Interviewer: The target is a DUF2922 domain-containing protein from Bacillota, with this sequence: MDVVRTLELRFANEAGRTVTIRVAEPRENLTAAEIEAAMNAIVDADVFISAGGDLVEPVGARLVAREVTEYEFGA

The starting minibinder is: SIYKILKNNPEVLLAFFPLAPYRVTLYNKKGKKFLEFEETKDGVKIYVEDKEFELKEVKDGKYKILVEED

Predicted complex (target, then binder):
Amino acid sequence: MDVVRTLELRFANEAGRTVTIRVAEPRENLTAAEIEAAMNAIVDADVFISAGGDLVEPVGARLVAREVTEYEFGA
Amino acid sequence: SIYKILKNNPEVLLAFFPLAPYRVTLYNKKGKKFLEFEETKDGVKIYVEDKEFELKEVKDGKYKILVEED
């Protein structure tokens, strides 16, 4: 059983709505400061756009660890 | 192309590398990979999914990578 780890980066856009960029297999032991610094750099690079405009600022991040169990039918 | 945007804006690549060593894979909210790049001894390789990315023109000749709202 594999655990899939995903770092979800949540940004606010110009309309005040949120956009999430998901990074697979993030580094172990990331600190909040490191994550926020990366998110600010992403905003400053200004390469993403959404229906509500540019990304303006980070609003949060979370590490999601997911266990996947597959059930097979009919075989 | 998204490749040209990333080549012309290397700071975005550098922002992601501290979050994931060697290889960065980005997913959209549907769980599909839309951008992947990795650091190699010869530089940075960029992989894109043709059908899963969109570019939006913001100004005359300036394009950005379209991302979905939550």
């Amino acid at each position: 059983m594999d655990v899939v780890r995903t770092l979800e980066l949540r940004f606010a856009n110009e309309a005040g709505r949120t956009v999430t960029i998901r990074v697979a297999e993030p580094r172990e032991n990331l600190t909040a400061a490191e994550i926020e610094a990366a998110m600010n750099a992403i905003v400053d690079a200004d390469v993403f756009i959404s229906a509500g405009g540019d990304l303006v600022e980070p609003v949060g991040a979370r590490l999601v660890a997911r266990e996947v169990t597959e059930y097979e039918f009919g075989a | 192309s998204i490749y040209k945007i990333l080549k012309n804006n290397p700071e975005v690549l550098l922002a992601f590398f501290p979050l994931a060593p060697y290889r960065v894979t980005l997913y959209n909210k549907k769980g599909k990979k839309f951008l992947e790049f990795e650091e190699t001894k010869d530089g940075v390789k960029i992989y894109v999914e043709d059908k899963e990315f969109e570019l939006k023109e913001v100004k005359d000749g300036k394009y950005k990578i379209l991302v979905e709202e939550d």

Designer: Every structure and binding change here is a computational prediction, not an observation.

Interviewer: Say we engineer V12L/P21I/E69D into the binder. Gain, loss, or no real change?

Designer: No real change in predicted binding. L12 additionally reaches target I42 and F48, and I21 adds a backbone hydrogen bond with target E25. The shorter D69 keeps its salt bridge to target R17 but loses A51 and G52. These effects may cancel. The starting design remains our template.

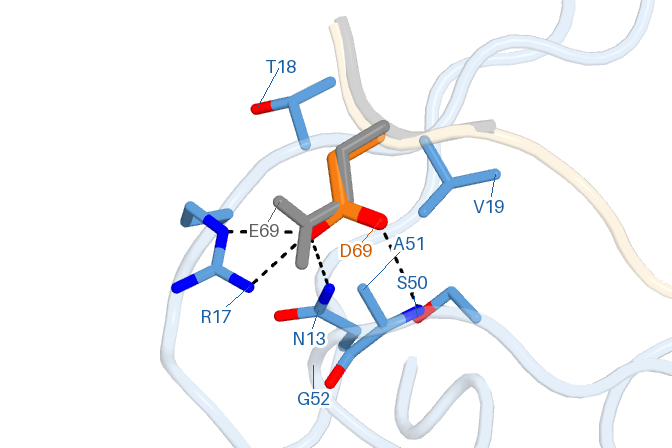
E69D near target N13, R17 and G52, with the old side chain gray, the new one orange and target residues blue. These views use one predicted model apiece and draw its polar contacts as dashes; the description keeps to bonds found in a majority of the models.

Interviewer: Does binding survive K7L/K29S/I65S intact?

Designer: Yes, it is predicted to stay about level. Binder position 7 makes no lasting contact either way, while S29 gains hydrogen bonds to target T20 and R22. S65 keeps the backbone pairing with target V47 and I49, which may be why a small polar residue is tolerated. The template stands.

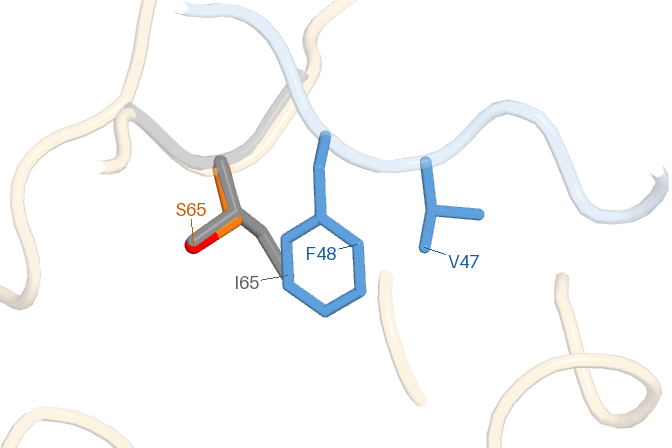
I65S beside target V47 and F48.

Interviewer: Consider P21G/V67L. Does it raise, lower, or preserve binding?

Designer: It raises predicted binding, and this candidate becomes the template. G21 largely gives up proline's contact with target R27. L67 keeps target V19 and F48 and also reaches I21. Leucine may fill that hydrophobic patch better, though the two mutations arrive together.

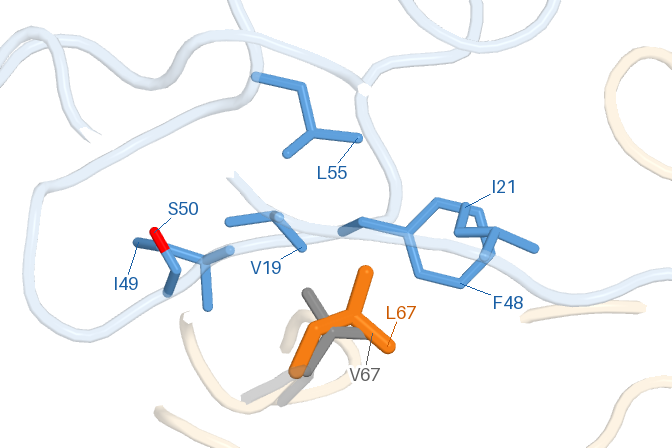
V67L among target V19, I21 and F48.

Interviewer: Give me a call on I5V/F16V/L19Q: keep, cut, or indifferent?

Designer: Cut; predicted binding worsens sharply. V5 still meets target V47, but V16 loses phenylalanine's packing against target I21, V23, I42 and F48. Q19 loses leucine's contacts with target L7, L9, I35 and A38, plus its backbone bond to R27. Stripping hydrophobic bulk from the binder's second helix is the likely cause.

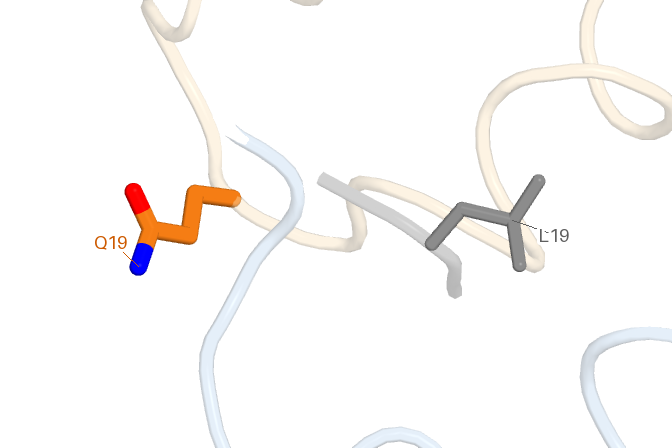
L19Q, with the old binder laid onto the new pose and no target residue near enough to draw.

Interviewer: Does P18L/L67V strengthen the binder's hold?

Designer: No, modelled binding stays roughly where it is, and so does the template. L18 retains the backbone hydrogen bond to target R27, while V67 lets go of target I21. Either both mutations matter little here, or one offsets the other.

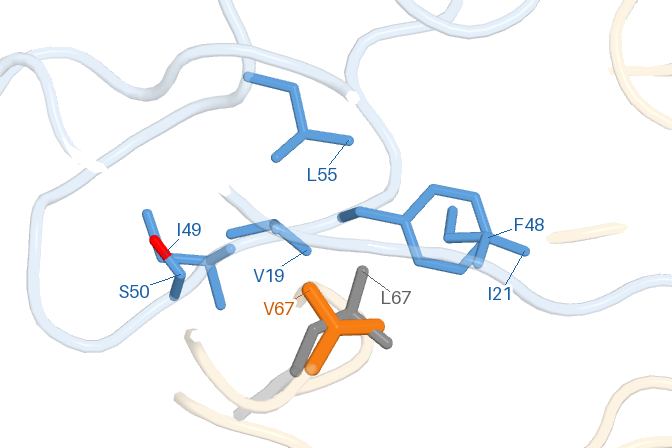
L67V near target V19, I21 and F48.

Interviewer: Say we introduce L26F/I65V. Gain, loss, or no real change?

Designer: A predicted loss. In the binder's first strand, L26 rests against target I21 and V23. F26 keeps only I21, and binder Y27 loses its backbone bond with target R22. V65 preserves its contacts, so I suspect the ring disturbs the strand pairing.

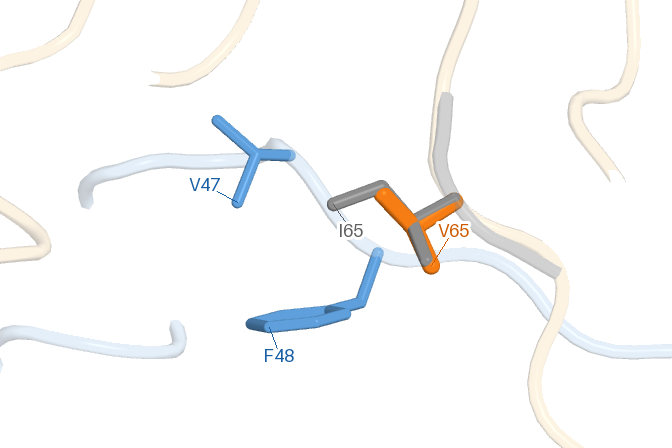
I65V next to target V47 and F48.

Interviewer: Does binding come through P18L/Y27K intact?

Designer: Yes, and it is predicted to improve, so both mutations join the template. K27 keeps tyrosine's contacts with target R22 and A24, and adds packing and a hydrogen bond to target T6. L18 keeps its backbone bond to target R27. The new strand contact is a plausible reason, but L18 may contribute.

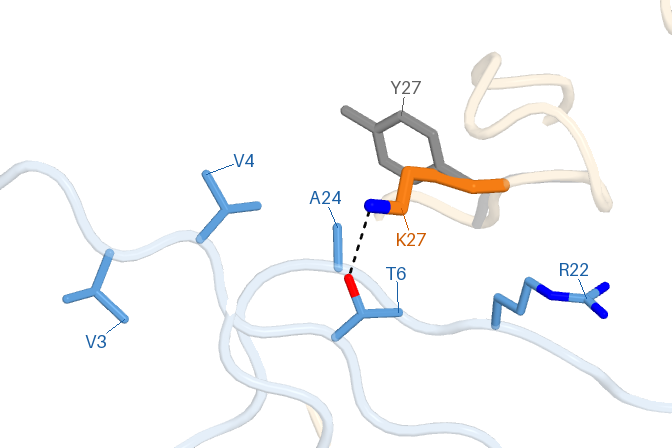
Y27K beside target T6, R22 and A24.

Interviewer: Consider E11F/K27R. Is binding raised, lowered, or preserved?

Designer: Lowered, the model says. F11 loses glutamate's contact with target A45 and only grazes A41. Binder R27 retains the backbone bond with target R22 but loses T6 and A24, suggesting that positive charge alone cannot reproduce lysine's fit.

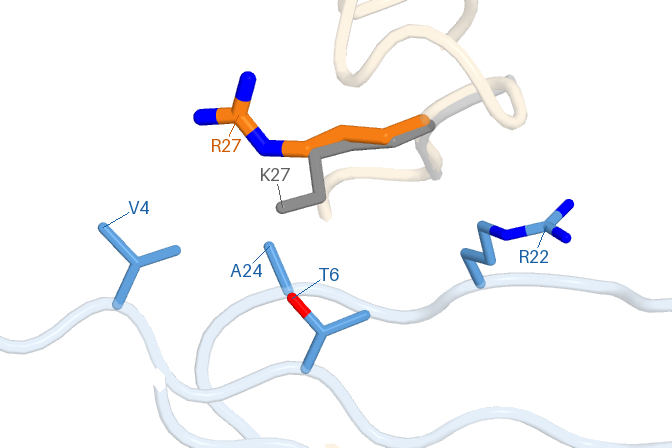
K27R near target T6, R22 and A24.

Interviewer: Your call on L26F/N28D/L67K: keep, cut, or indifferent?

Designer: Cut; predicted binding is far worse, and the binder cannot be placed reliably, so its new contacts are unknown. K67 would put a charge where leucine meets target V19, I21 and F48, probably a costly burial. F26, and D28 near target R22, may add to the problem.

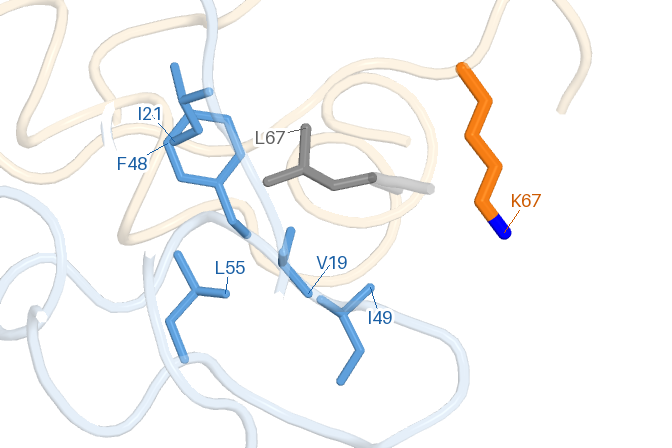
L67K laid onto the earlier design's pose, near target V19, I21 and F48.

Interviewer: Does L18F/L26W/E69Q tighten the binder's grip?

Designer: No, binding is expected to be much weaker, with no trustworthy arrangement of the complex. W26 may be too large for the space against target I21 and V23, and neutral Q69 cannot form glutamate's salt bridge with target R17. Their effects cannot be separated from that of F18.

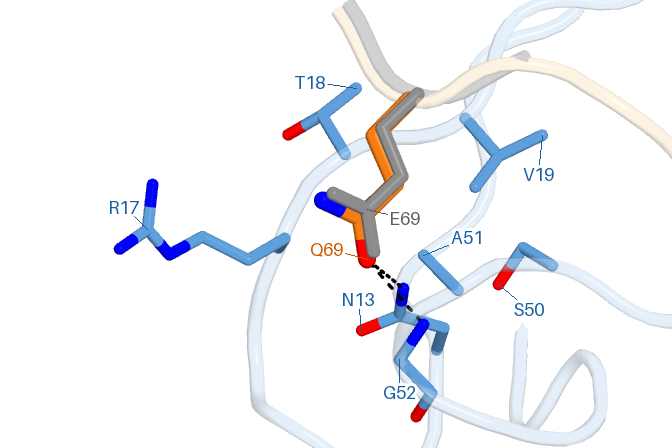
E69Q with target N13, R17 and G52.

Interviewer: Say we build in L26Q/K29Y. Gain, loss, or no real change?

Designer: A large predicted loss. Binder position 26 comes away from target I21 and V23, and position 29 from target R22. Hydrogen bonds from binder T25 to target A24 and binder K27 to target T6 also disappear. A polar amide at this hydrophobic site may unseat the strand.

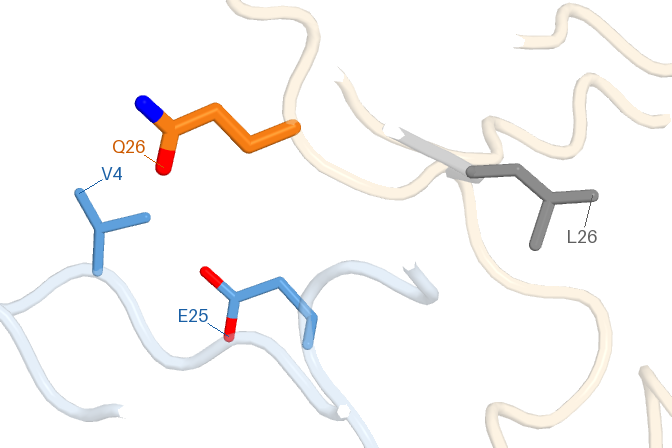
L26Q, with the old binder laid onto the new pose, beside target V4 and E25.

Interviewer: Does binding survive N9H/E49D/K56E intact?

Designer: Yes, and predicted binding improves, making this candidate the template. H9 keeps target V47 and adds A45. Binder position 49 has no lasting contact before or after, and E56 lies against target I49 as lysine does. Meanwhile, binder V12 loses target I42 and A45, so the contacts don't clearly explain the gain.

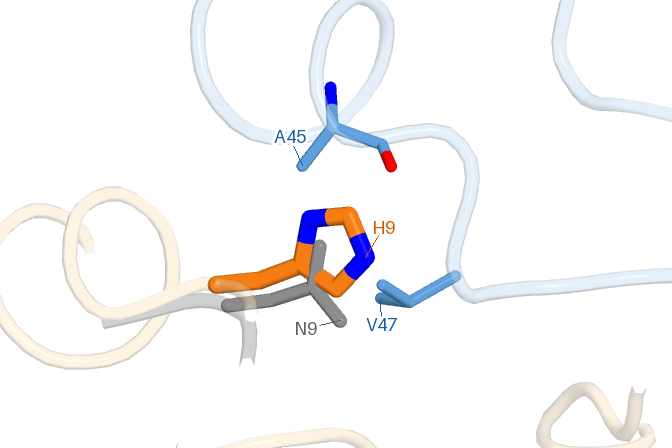
N9H beside target A45 and V47.

Interviewer: Consider F16Y/A20E. Does it raise, lower, or preserve binding?

Designer: It greatly lowers predicted binding, and no dependable pose emerges. Tyrosine would bring a hydroxyl among target I21, V23, I42 and F48. Glutamate adds bulk and charge where alanine just brushes the target's V23 to R27 stretch. Either could keep the helix from seating.

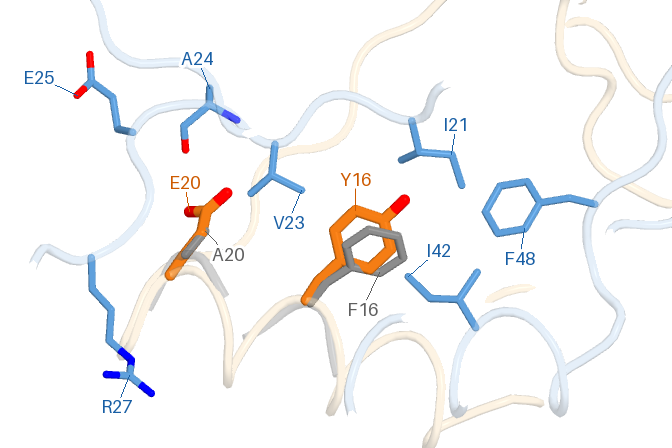
F16Y/A20E with target I21, V23, E25, R27, I42 and F48.

Interviewer: Give me a call on L26I/K27L/D70I: keep, cut, or indifferent?

Designer: Cut; computed binding worsens. I26 loses target V23 and only skims I21, suggesting that branching matters as well as hydrophobicity. L27 loses target T6. At the binder's end, I70 forfeits aspartate's hydrogen bonds to target T20 and its salt bridge with R22.

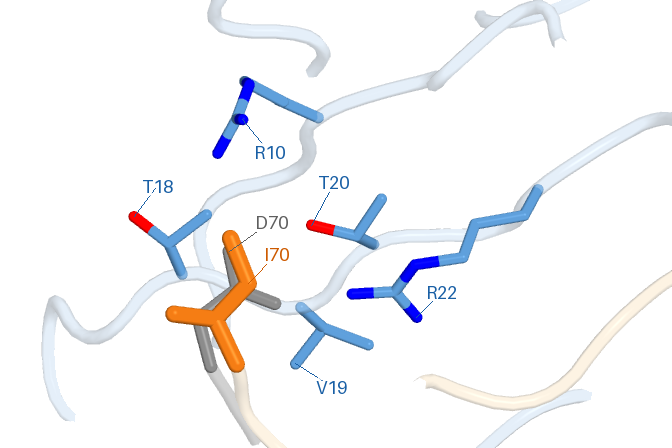
D70I near target T18, T20 and R22.

Interviewer: Does I5M/A15R strengthen how the binder holds on?

Designer: No, predicted binding gets much weaker. M5 mostly loses isoleucine's contact with target V47. R15 touches target A41 as well as A38, yet binder E11 and V58 lose contacts elsewhere. Arginine may be too bulky where the helices meet, though the contacts don't establish that.

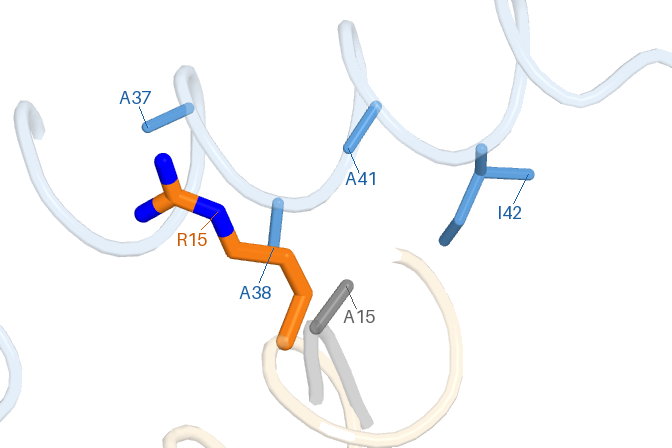
A15R facing target A37, A38, A41 and I42.

Interviewer: Say we engineer in H9N/K29S/L67V. Gain, loss, or no real change?

Designer: A large loss in modelled binding. N9 gives up target A45, and V67 trades target I21 for S50. S29 makes a backbone hydrogen bond to target R22, but binder K27 loses target T6 and A24. K29S and L67V each appear in earlier neutral candidates, so context may matter.

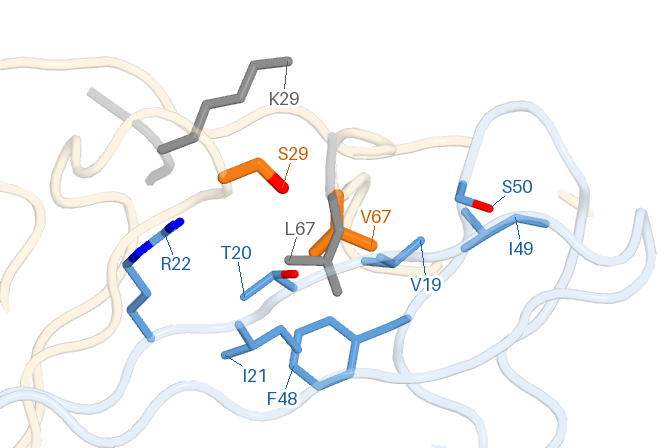
L67V and K29S with target V19, I21, R22, F48 and S50.

Interviewer: Does binding stay intact with L18N/D70H?

Designer: No, it is predicted to weaken. N18 keeps the backbone bond to target R27 but loses the contact leucine now makes with target E34. H70 still hydrogen bonds to target T18 and T20, but loses V19 and the R22 salt bridge. Either mutation could be responsible.

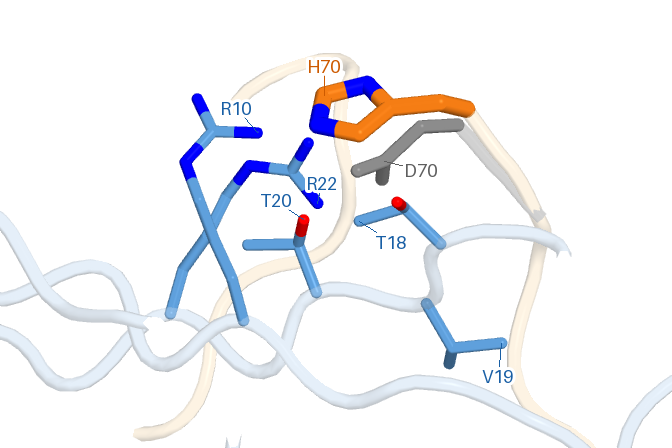
D70H beside target T18, V19, T20 and R22.

Interviewer: Consider L66F/L67F. Does binding rise, fall, or hold?

Designer: It falls in the prediction. Both rings keep the leucines' partners: target I49 and S50 for F66, and target V19, I21 and F48 for F67. However, binder E69 loses target A51, and binder D70 loses its salt bridge. The extra bulk may displace the tail.

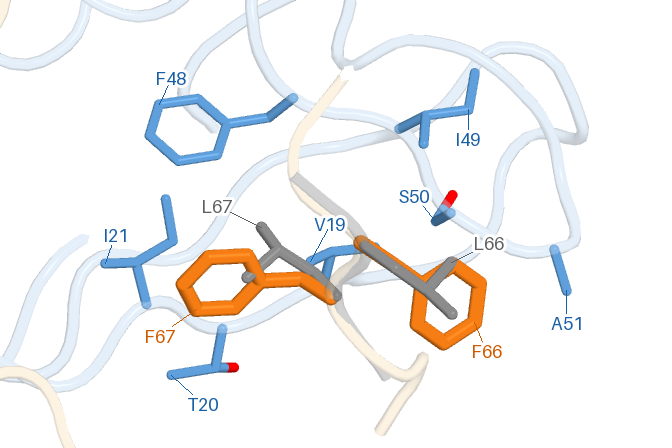
L66F/L67F among target V19, I21, F48, I49 and S50.

Interviewer: Your call on N28K/K64Q: keep, cut, or indifferent?

Designer: Cut; expected binding drops steeply, and the binder's placement becomes uncertain. K64 lies along target residues 46 to 49 and forms salt bridges with target D46 and D54, which glutamine cannot do. K28 would also put a positive charge near target R22. Both may hurt.

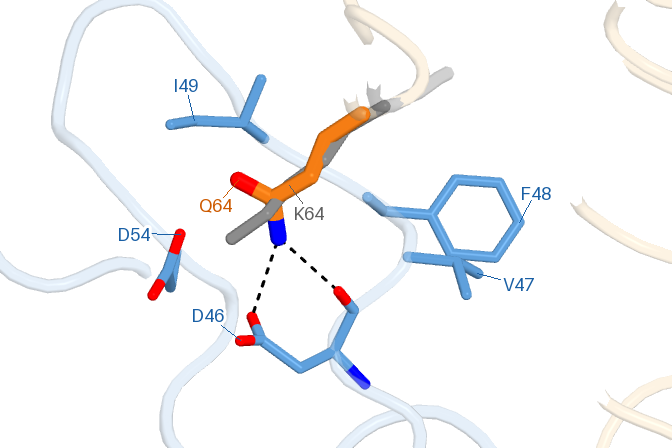
K64Q with target D46, V47, F48, I49 and D54.

Interviewer: Which design comes out best overall?

Designer: The template carrying N9H/P18L/P21G/Y27K/E49D/K56E/V67L. It is predicted to bind far better than the start, with a confidently modelled interface. Its sequence is: SIYKILKNHPEVLLAFFLLAGYRVTLKNKKGKKFLEFEETKDGVKIYVDDKEFELEEVKDGKYKILLEED

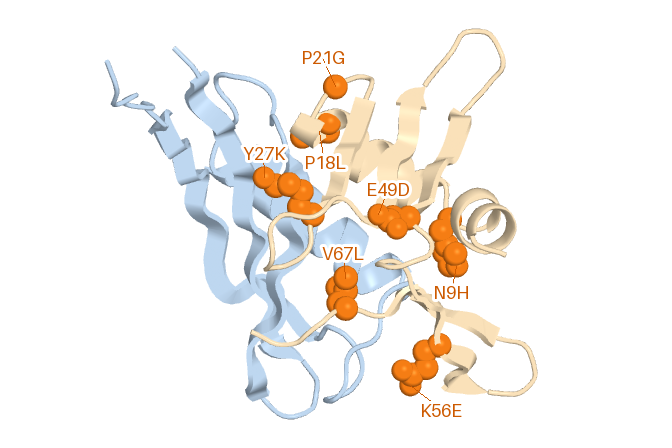
The final complex, with the target pale blue, the binder pale orange and side chains that differ from the start as orange spheres.

Interviewer: What does this target want from a binder?

Designer: The predictions favor a closely fitted hydrophobic center. Binder F16, L26 and L67 converge on target I21 and together cover V19, V23, I42 and F48, while binder L19 meets target L7, I35 and A38. Backbone pairing flanks this center: binder positions 25 and 27 with target A24 and R22, and binder positions 65 and 67 with target V47 and I49. The side chain at binder position 65 seems comparatively free to vary.

Around the edge, they favor specific polar partners: binder K27 for target T6, binder K64 for target D46 and D54, and acidic binder residues at 69 and 70 for target R17 and R22.

Because mutations come in groups, each individual preference is an inference. Still, the predictions argue against shrinking the hydrophobic anchors or making them polar, placing aromatic rings at binder positions 26 and 67, putting large charged residues at binder positions 15 and 20, and removing the charges that form those salt bridges.